The target was a cysteine-rich CPCC domain-containing protein from Enterobacterales, and the chain shown may be one domain of it. The binder was a nanobody of 124 residues. Residues in both are numbered sequentially along the chains shown here.

Target sequence: MTVMTRRSALKIFSIYQVALLSKVDIDSLLFAEYNDKESGEPIMYESIYNDEVQDFLIDSHADVIFFGVSNEYLLSFLKKRFNCEFVILGDEPELNKCPCCGYLTLPQRGQYDVCPVCLWEDDGRSEEWIDSYSTANHSSLKDYRLLKLGEISKEDVFYRRGS

Starting nanobody sequence: QVQLQQSGGGLVQAGGSLRLSCAASGRTSNYYDDGWFRQAPGKEREFVGGITGVFGVRTYADSVRGRFTISRDDAKATVYLQMNSLKPEDTAVYYCATVRSISLVLRPEEFDIWGQGTQVTVSS

Predicted structure:
């Protein structure tokens, strides 16, 4: 049984995801401006494979984009890639259920955070307000669910589903 | 509904500068990528540049890199395209666009809300 910290598991997952960026994604990043670590000023690189760009991409995914990825998903990912059993040290962040898709993705309810699974901008509503117009989403919760839930592939979701 | 209102544009001599503005209404957060596109007569619309909402990563087409600058005023929900050292080949209808996103990567094909367009003409 191999032991790994949650932070390390997230970095490995992020390295894997950055390595699999599509050609379209690579083309979009090719001429991007990045902030220089020391000065904070914009800087451009001729390649996304420059070490500073790679560090930025990996750290941004590990620390921000994948913040809420479940330990269950990380364990499945590690087992599949390394073909051995792992134990992850460190807890998942405590996240709230998105009222649209049901996954645990929101740091707090009602703060206009955007769910990474369905893109619901959370104004704090739930079932008792399902038909009310959401200014933030330009739709009711009911209509937003109808639009978005058919687009979600469960195999591609990294987050824990709420009860 | 999110709506985009463009302003700026017009006629300018080669080597001149213009600043385009795109003001959004109906947005409640900064979780939007903003982009600029252009379409010359008889050509396909092409990406000019954009800025991601989450990380503020700016990306430019090679043909405008070093000459055009994108900035955003979050308090006014307005994105700007500063166009310097204009060339006759920059003549086009310019469009701003936006999309809700939490991505680090700017994906020009995913933009779904568009401004009305503004003509930029650069004379020789």
């Amino acid at each position: 049984m191999t032991v790994m910290t949650r932070r390390s598991a997230l970095k490995i997952f992020s390295i894997y995801q950055v390595a699999l960026l599509s050609k379209v994604d690579i083309d979009s990043l090719l001429f991007a401006e990045y902030n220089d670590k020391e000065s904070g000023e914009p800087i451009m690189y001729e390649s996304i494979y420059n070490d500073e760009v790679q560090d930025f991409l990996i750290d941004s995914h590990a620390d921000v984009i994948f913040f809420g990825v479940s330990n269950e998903y990380l364990l499945s990912f590690l087992k599949k890639r390394f073909n051995c059993e792992f134990v992850i040290l460190g807890d998942e962040p405590e996240l709230n259920k998105c009222p649209c898709c049901g996954y645990l993705t929101l740091p707090q309810r009602g703060q206009y955070d955007v769910c990474p699974v369905c893109l619901w901008e959370d104004d704090g509503r739930s079932e008792e307000w399902i038909d009310s117009y959401s200014t933030a989403n330009h739709s009711s919760l009911k209509d937003y669910r109808l639009l978005k839930l058919g687009e979600i592939s469960k195999e591609d979701v990294f987050y824990r589903r709420g009860s | 509904q999110v709506q985009l209102q463009q302003s700026g544009g017009g006629l300018v001599q080669a080597g001149g500068s213009l600043r385009l503005s795109c003001a959004a209404s109906g947005r409640t957060s900064n979780y939007y990528d903003d982009g600029w596109f252009r379409q010359a007569p008889g050509k396909e619309r092409e990406f000019v540049g954009g800025i991601t909402g989450v990380f503020g990563v700016r990306t430019y087409a090679d043909s405008v890199r070093g000459r055009f600058t994108i900035s955003r005023d979050d308090a006014k929900a307005t994105v700007y395209l500063q166009m310097n050292s204009l060339k006759p080949e920059d003549t086009a209808v310019y469009y701003c666009a936006t999309v809700r996103s939490i991505s680090l990567v700017l994906r020009p094909e995913e933009f779904d809300i568009w401004g009305q367009g503004t003509q930029v003409t650069v004379s020789s």

Every structure and every binding effect described here was computed, not measured, and whether any of these designs really binds is unknown.

In the starting model, all three CDRs met the target. In CDR1, T28 and S29 hydrogen-bonded to the target's E121, while Y31 lay against D113 and V114. In CDR2, F55 and V57 covered a greasy helical surface that included F56, V64 and I65, and R58 formed a salt bridge with E33. In CDR3, R100 reached E121, L119 and N137, I102 and L104 filled nonpolar ground, V105 sat on D25 and L29, the backbone of L106 hydrogen-bonded to S28, and R107 paired with D25.

The first mutant carried T to M at position 59, in CDR2. Under this substitution, predicted affinity for the target held about steady, so the start remained the running best. T59 had used its side chain to hydrogen-bond to the backbone of the target's S28. M59 gave that up and lay against F31 and A32 instead. Probably the new nonpolar contact roughly paid for the lost polar one.

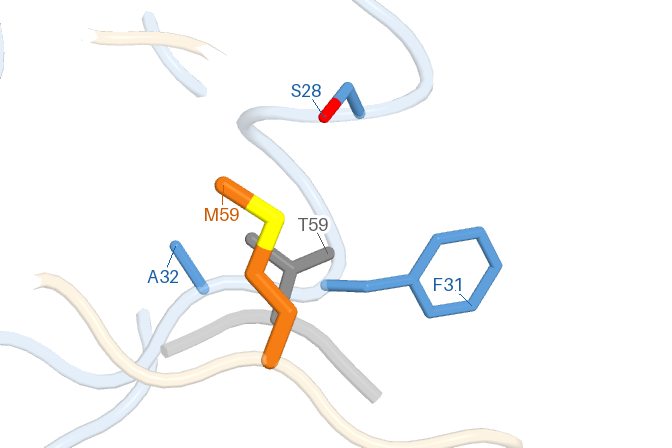
T to M at position 59, with the old side chain in gray, the new one in orange and the target's S28, F31 and A32 in blue. Here and below, any dashes link polar atoms that lie close in one sampled model; the text goes by what most predictions agree on, which may be fewer bonds.

The next mutant paired S to G at position 29 with Y to S at position 32, both in CDR1. The consequence for complex formation was a predicted loss, and the running best stood. S29 had hydrogen-bonded to the target's E121 through both side chain and backbone, while Y32 had only grazed E121 and A136. The mutant's complex could not be modelled with confidence, so its contacts are unknown. Glycine has no side chain to offer E121, which may be part of the reason, but the two substitutions were not separated.

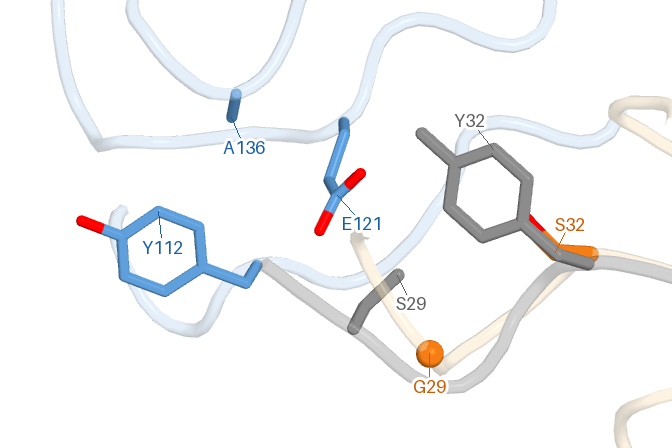
S to G at position 29 and Y to S at position 32, laid onto the earlier design's pose, near the target's Y112, E121 and A136.

Consider R to Y at position 58 in CDR2, which was predicted to worsen binding; the running best did not change. R58 had held the target's E33 twice, by a salt bridge and by a backbone-to-backbone hydrogen bond. Tyrosine carries no positive charge, so the salt bridge could not survive, and that likely contributed. The model of this complex was too uncertain to show what Y58 did instead.

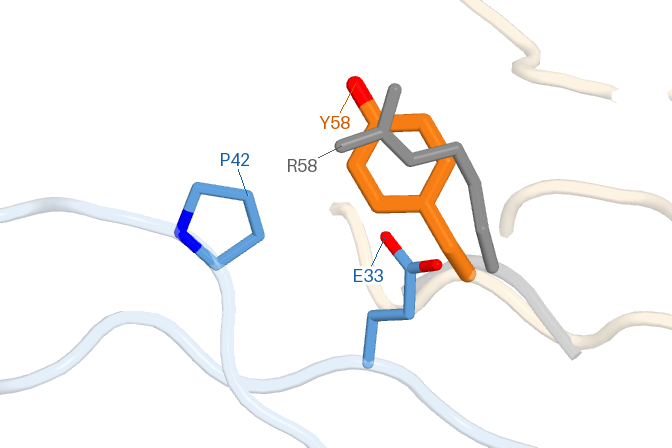
R to Y at position 58, near the target's E33 and P42.

A note on T to K at position 28 in CDR1: it improved predicted affinity for the target, and this mutant became the running best. T28 had hydrogen-bonded to E121 and touched A136. K28 lay against the target's Y112 instead, and the neighboring Y32 now rested on E121. Some contacts went, including those of Q1 and V2 with H138. A positive charge near the acidic D113 and E121 may have helped, though no salt bridge appeared in the model.

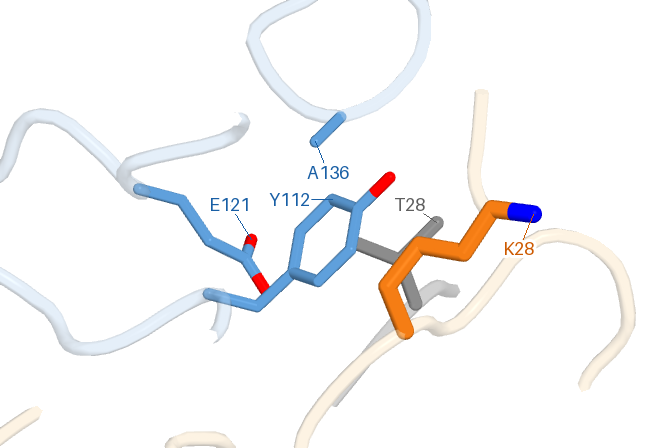
T to K at position 28, near the target's Y112, E121 and A136.

Built on K28, the following mutant combined Y to V at position 31 in CDR1 with V to N at position 105 in CDR3. Under this pair, predicted affinity went down by a large margin, and the running best was kept. Y31 had hydrogen-bonded to the target's D113 and covered V114, while V105 had rested on D25 and L29. Valine cannot make a side-chain hydrogen bond, and asparagine is a polar replacement beside L29, so either could have hurt. The complex had no reliable model, and the shares cannot be divided.

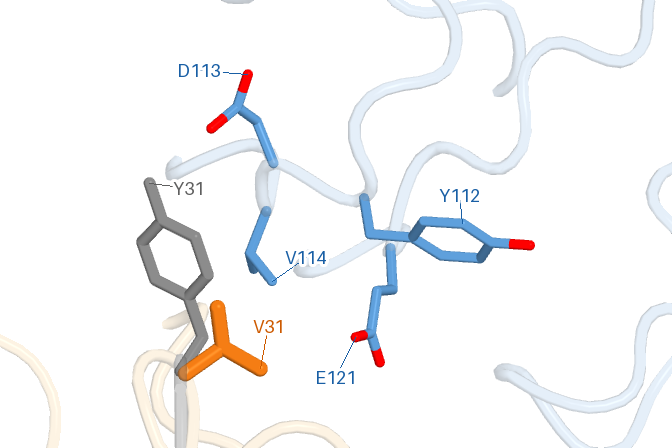
Y to V at position 31, laid onto the earlier design's pose, near the target's Y112, D113, V114 and E121.

S to Y at position 29 came next, on its own. Its consequence for complex formation was a large predicted loss, leaving the running best in place. The side chain of S29 had hydrogen-bonded to E121; Y29 found no lasting contact with the target. K28 also came away from Y112, and I102 from V114. Tyrosine's bulk was probably too much for a place that had held a small serine.

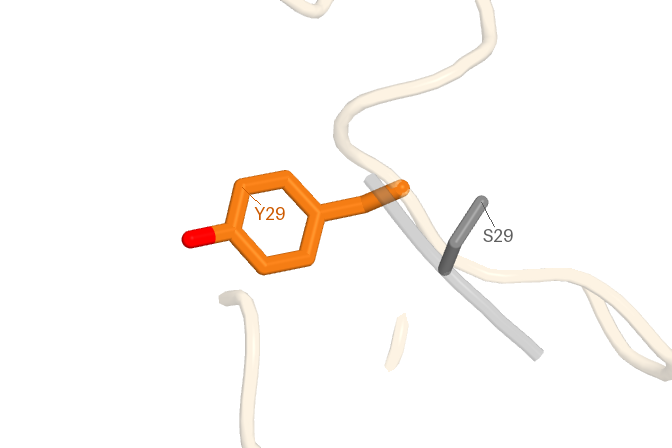
S to Y at position 29, with the old binder laid onto the new pose; no target residue lies close enough to be drawn.

Consider Y to M at position 32 in CDR1, which was predicted to worsen binding greatly; the running best held. Y32 had both hydrogen-bonded to the target's E121 and rested against it. M32 scarcely met E121, and R100 lost its packing on V114 and L119. S29 picked up a hydrogen bond to the backbone of Y112, but this did not compensate. Methionine lacks tyrosine's hydroxyl, a likely reason for the weaker hold on E121.

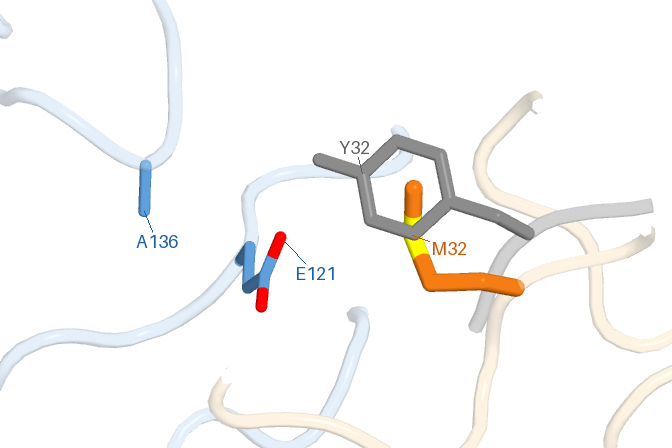
Y to M at position 32, near the target's E121 and A136.

A note on F to M at position 55 together with T to M at position 59, both in CDR2: the pair improved predicted affinity, and the mutant became the running best. F55 had spread over the target's S60, V64 and I65, whereas M55 lay on F56. M59 gathered S28, F31 and A32, where T59 had made only slight contact. Both changes put a flexible, nonpolar side chain against a largely nonpolar surface, which may explain the gain. M59 alone had been about neutral on the original background, but that does not prove that M55 did the work here.

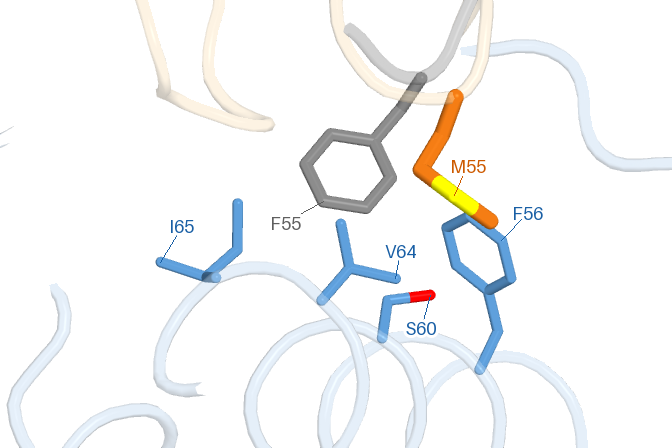
F to M at position 55, near the target's F56, S60, V64 and I65.

On this new background, one mutant joined S to L at position 29 with V to D at position 54, the latter in CDR2. Under the pair, predicted affinity fell sharply, and the running best stood. S29 had been hydrogen-bonded to E121 and to the backbone of Y112; L29 kept no steady contact. D54 did touch the target's V64, and K28 gained a salt bridge with D113, yet neither rescued the design. Leucine's side chain cannot hydrogen-bond, and an acid beside V64 is a poor match in polarity; both are plausible causes.

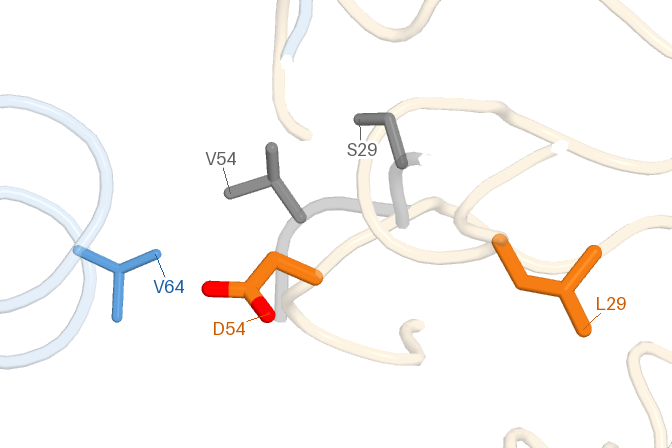
S to L at position 29 and V to D at position 54, with the old binder laid onto the new pose, near the target's V64.

Another mutant set S to R at position 29 alongside V to R at position 105. The consequence for complex formation was again a large predicted loss, and the running best was retained. R29 had no stable contact where S29 had held Y112 and E121. R105 gained a salt bridge with the target's D25 but gave up L29. The new charge pairing evidently did not cover the cost in the model, and the bulk of R29 may have been part of that cost.

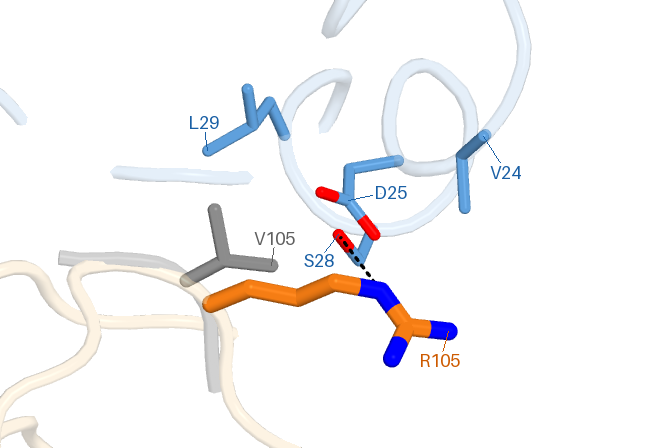
V to R at position 105, near the target's V24, D25, S28 and L29.

Consider L to S at position 106 in CDR3, which was predicted to worsen binding greatly, so the running best stayed. The backbone of L106 had hydrogen-bonded to the target's S28, and S106 hardly touched it. S29 also lost its backbone hydrogen bond to E121, and R100 its packing on L119. The contacts show a looser interface but not clearly why serine caused it.

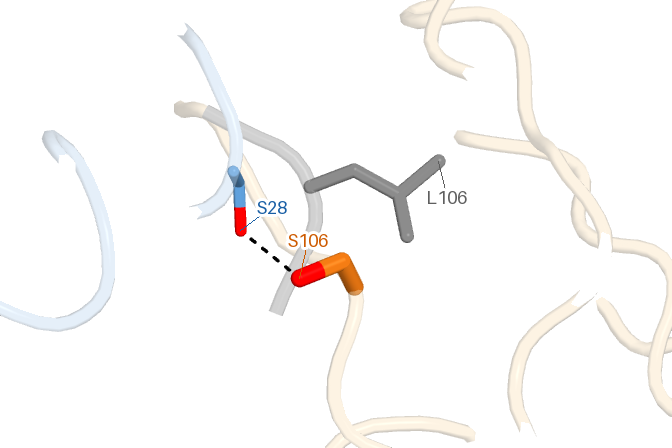
L to S at position 106, near the target's S28.

A note on V to F at position 54 with R to G at position 100, in CDR2 and CDR3: together they greatly weakened predicted affinity, and the running best was unchanged. V54 had made only light contact with V64 and I65. R100 had done far more, with a salt bridge to E121, hydrogen bonds to N137 and to the backbones of L119 and A136, and packing on V114. Glycine has neither the charge nor the reach to replace any of that, a probable cause, although F54 was not tested apart. No trustworthy pose emerged.

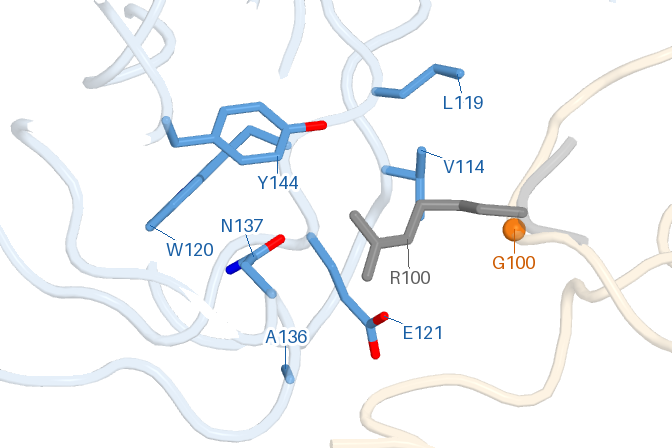
R to G at position 100, laid onto the earlier design's pose, near the target's V114, L119, W120, E121, A136, N137 and Y144.

Then came R to K at position 100 with L to N at position 106. Under these two, predicted affinity held about steady, and the running best was not replaced. K100 kept the salt bridge with the target's E121 and the hydrogen bond to the backbone of L119, but lost those to A136 and N137. N106 preserved the backbone hydrogen bond to S28. Keeping the positive charge at position 100 may be why so little changed.

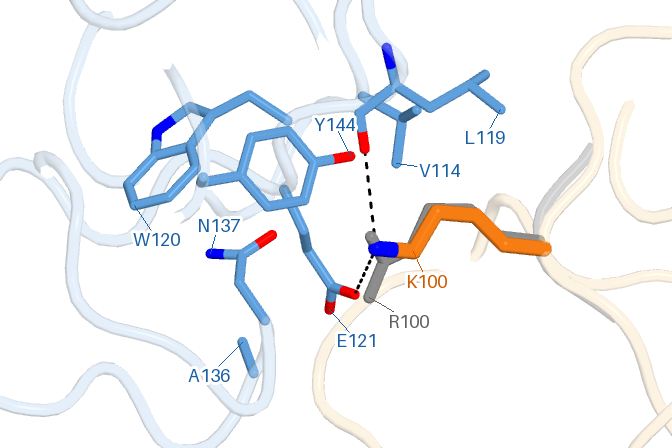
R to K at position 100, near the target's V114, L119, W120, E121, A136, N137 and Y144.

The next mutant carried K to R at position 28 and Y to E at position 31, both in CDR1. The consequence for complex formation was a predicted loss, and the running best held. R28 stayed on Y112, much as K28 had. E31 hydrogen-bonded to the backbone of V114, but its negative charge sat close to the target's D113. Repulsion between those like charges is the likeliest explanation.

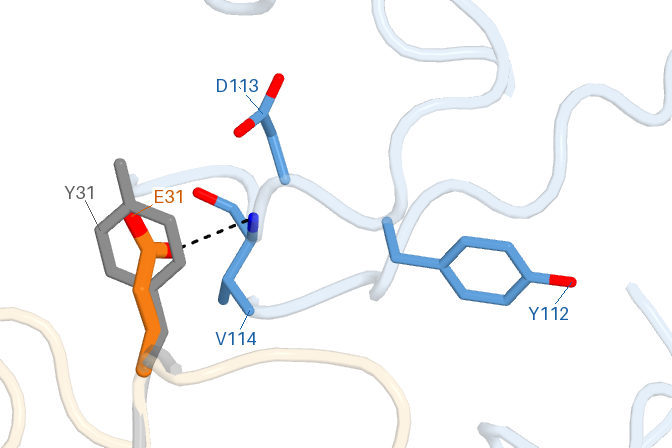
Y to E at position 31, near the target's Y112, D113 and V114.

Consider R to H at position 100, alone, which was predicted to worsen binding greatly; the running best remained. H100 hydrogen-bonded to the target's E121 and rested on it, but the salt bridge was gone, as were the contacts with V114, L119, A136 and N137. Histidine is shorter than arginine and usually carries little charge, which fits the loss.

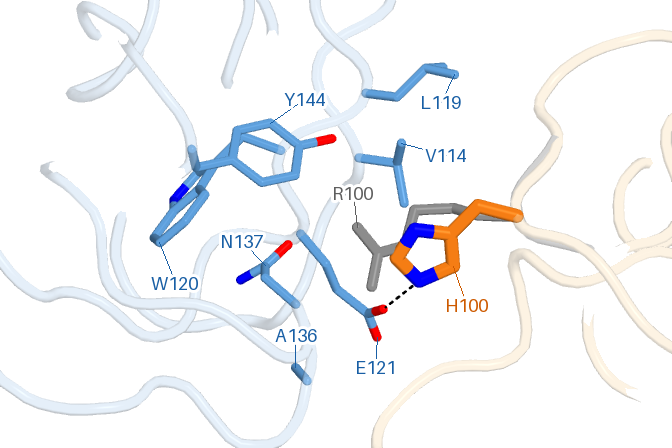
R to H at position 100, near the target's V114, L119, W120, E121, A136, N137 and Y144.

A note on R to K at position 100 with L to I at position 104, both in CDR3: the pair improved predicted affinity for the target, and the mutant became the running best. K100 again kept its salt bridge with E121 and its hydrogen bond to the backbone of L119. I104 moved from the target's I65 to H61. The contacts do not clearly explain the gain, nor do they show which substitution brought it.

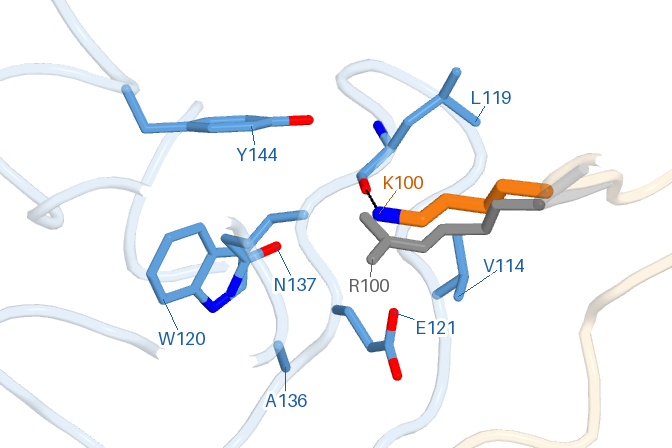
R to K at position 100, near the target's V114, L119, W120, E121, A136, N137 and Y144.

One further mutant changed K to T at position 28 and M to F at position 55, restoring the starting residue at each. Under this pair, predicted affinity dropped sharply, and the running best was kept. T28 recovered its hydrogen bond to E121, and F55 covered F56, S60, V64 and I65, so neither position was short of contacts. S29, however, let go of Y112, and K100 lost its packing on E121. Losing the positive charge at position 28 may have mattered, but contacts alone do not account for so large a drop.

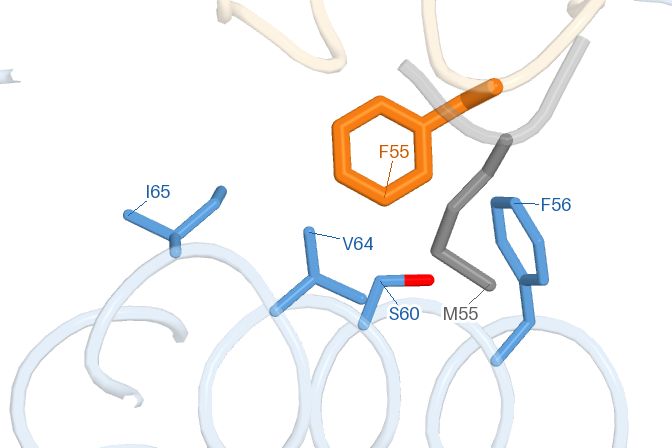
M to F at position 55, near the target's F56, S60, V64 and I65.

The overall best was therefore the mutant with K28, M55, M59, K100 and I104, predicted to bind far better than the starting design.

Final nanobody sequence: QVQLQQSGGGLVQAGGSLRLSCAASGRKSNYYDDGWFRQAPGKEREFVGGITGVMGVRMYADSVRGRFTISRDDAKATVYLQMNSLKPEDTAVYYCATVKSISIVLRPEEFDIWGQGTQVTVSS

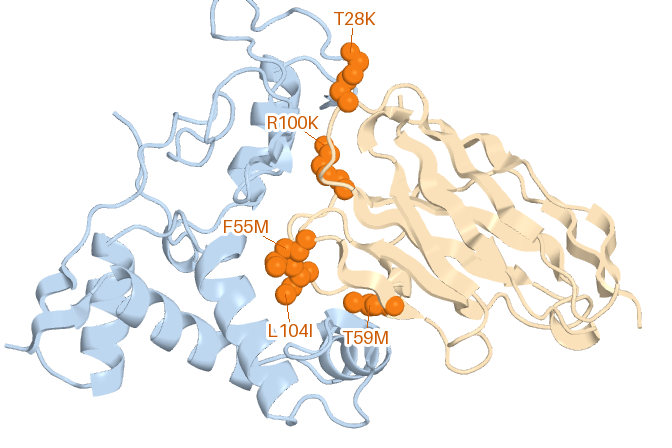
The whole final complex, with the target in pale blue, the binder in pale orange and the side chains that differ from the start as orange spheres.

What the predictions favor on this target is a binder that answers its acidic residues with positive charge and its nonpolar helical surface with greasy side chains. At position 100, a long, positively charged side chain suited E121: lysine served in place of arginine, while histidine alone fell far short and glycine failed in company. At position 28, lysine beat threonine, and its positive charge lay near D113 and E121. R58 was best left to pair with E33, and R107 kept its salt bridge with D25 throughout.

Position 29 favored a small, polar serine facing Y112 and E121. Tyrosine failed there alone, and glycine, leucine and arginine each failed alongside another change. Tyrosine looked valuable at position 32, where methionine cost a great deal, and probably at position 31, where valine and glutamate were tried only in pairs. An acid facing D113 is best avoided.

On the greasy side, methionines at positions 55 and 59 did well together against F31, A32, F56 and V64, though their separate shares remain unsettled. V57 and I102 kept nonpolar contacts in the final model, and I104 was accepted as part of a winning pair. Valine at position 105 suited L29 and D25, since polar or charged replacements appeared only in losing pairs. Position 106 needed its backbone hydrogen bond to S28: serine loosened it at great predicted cost, while asparagine, tested beside K100, kept it.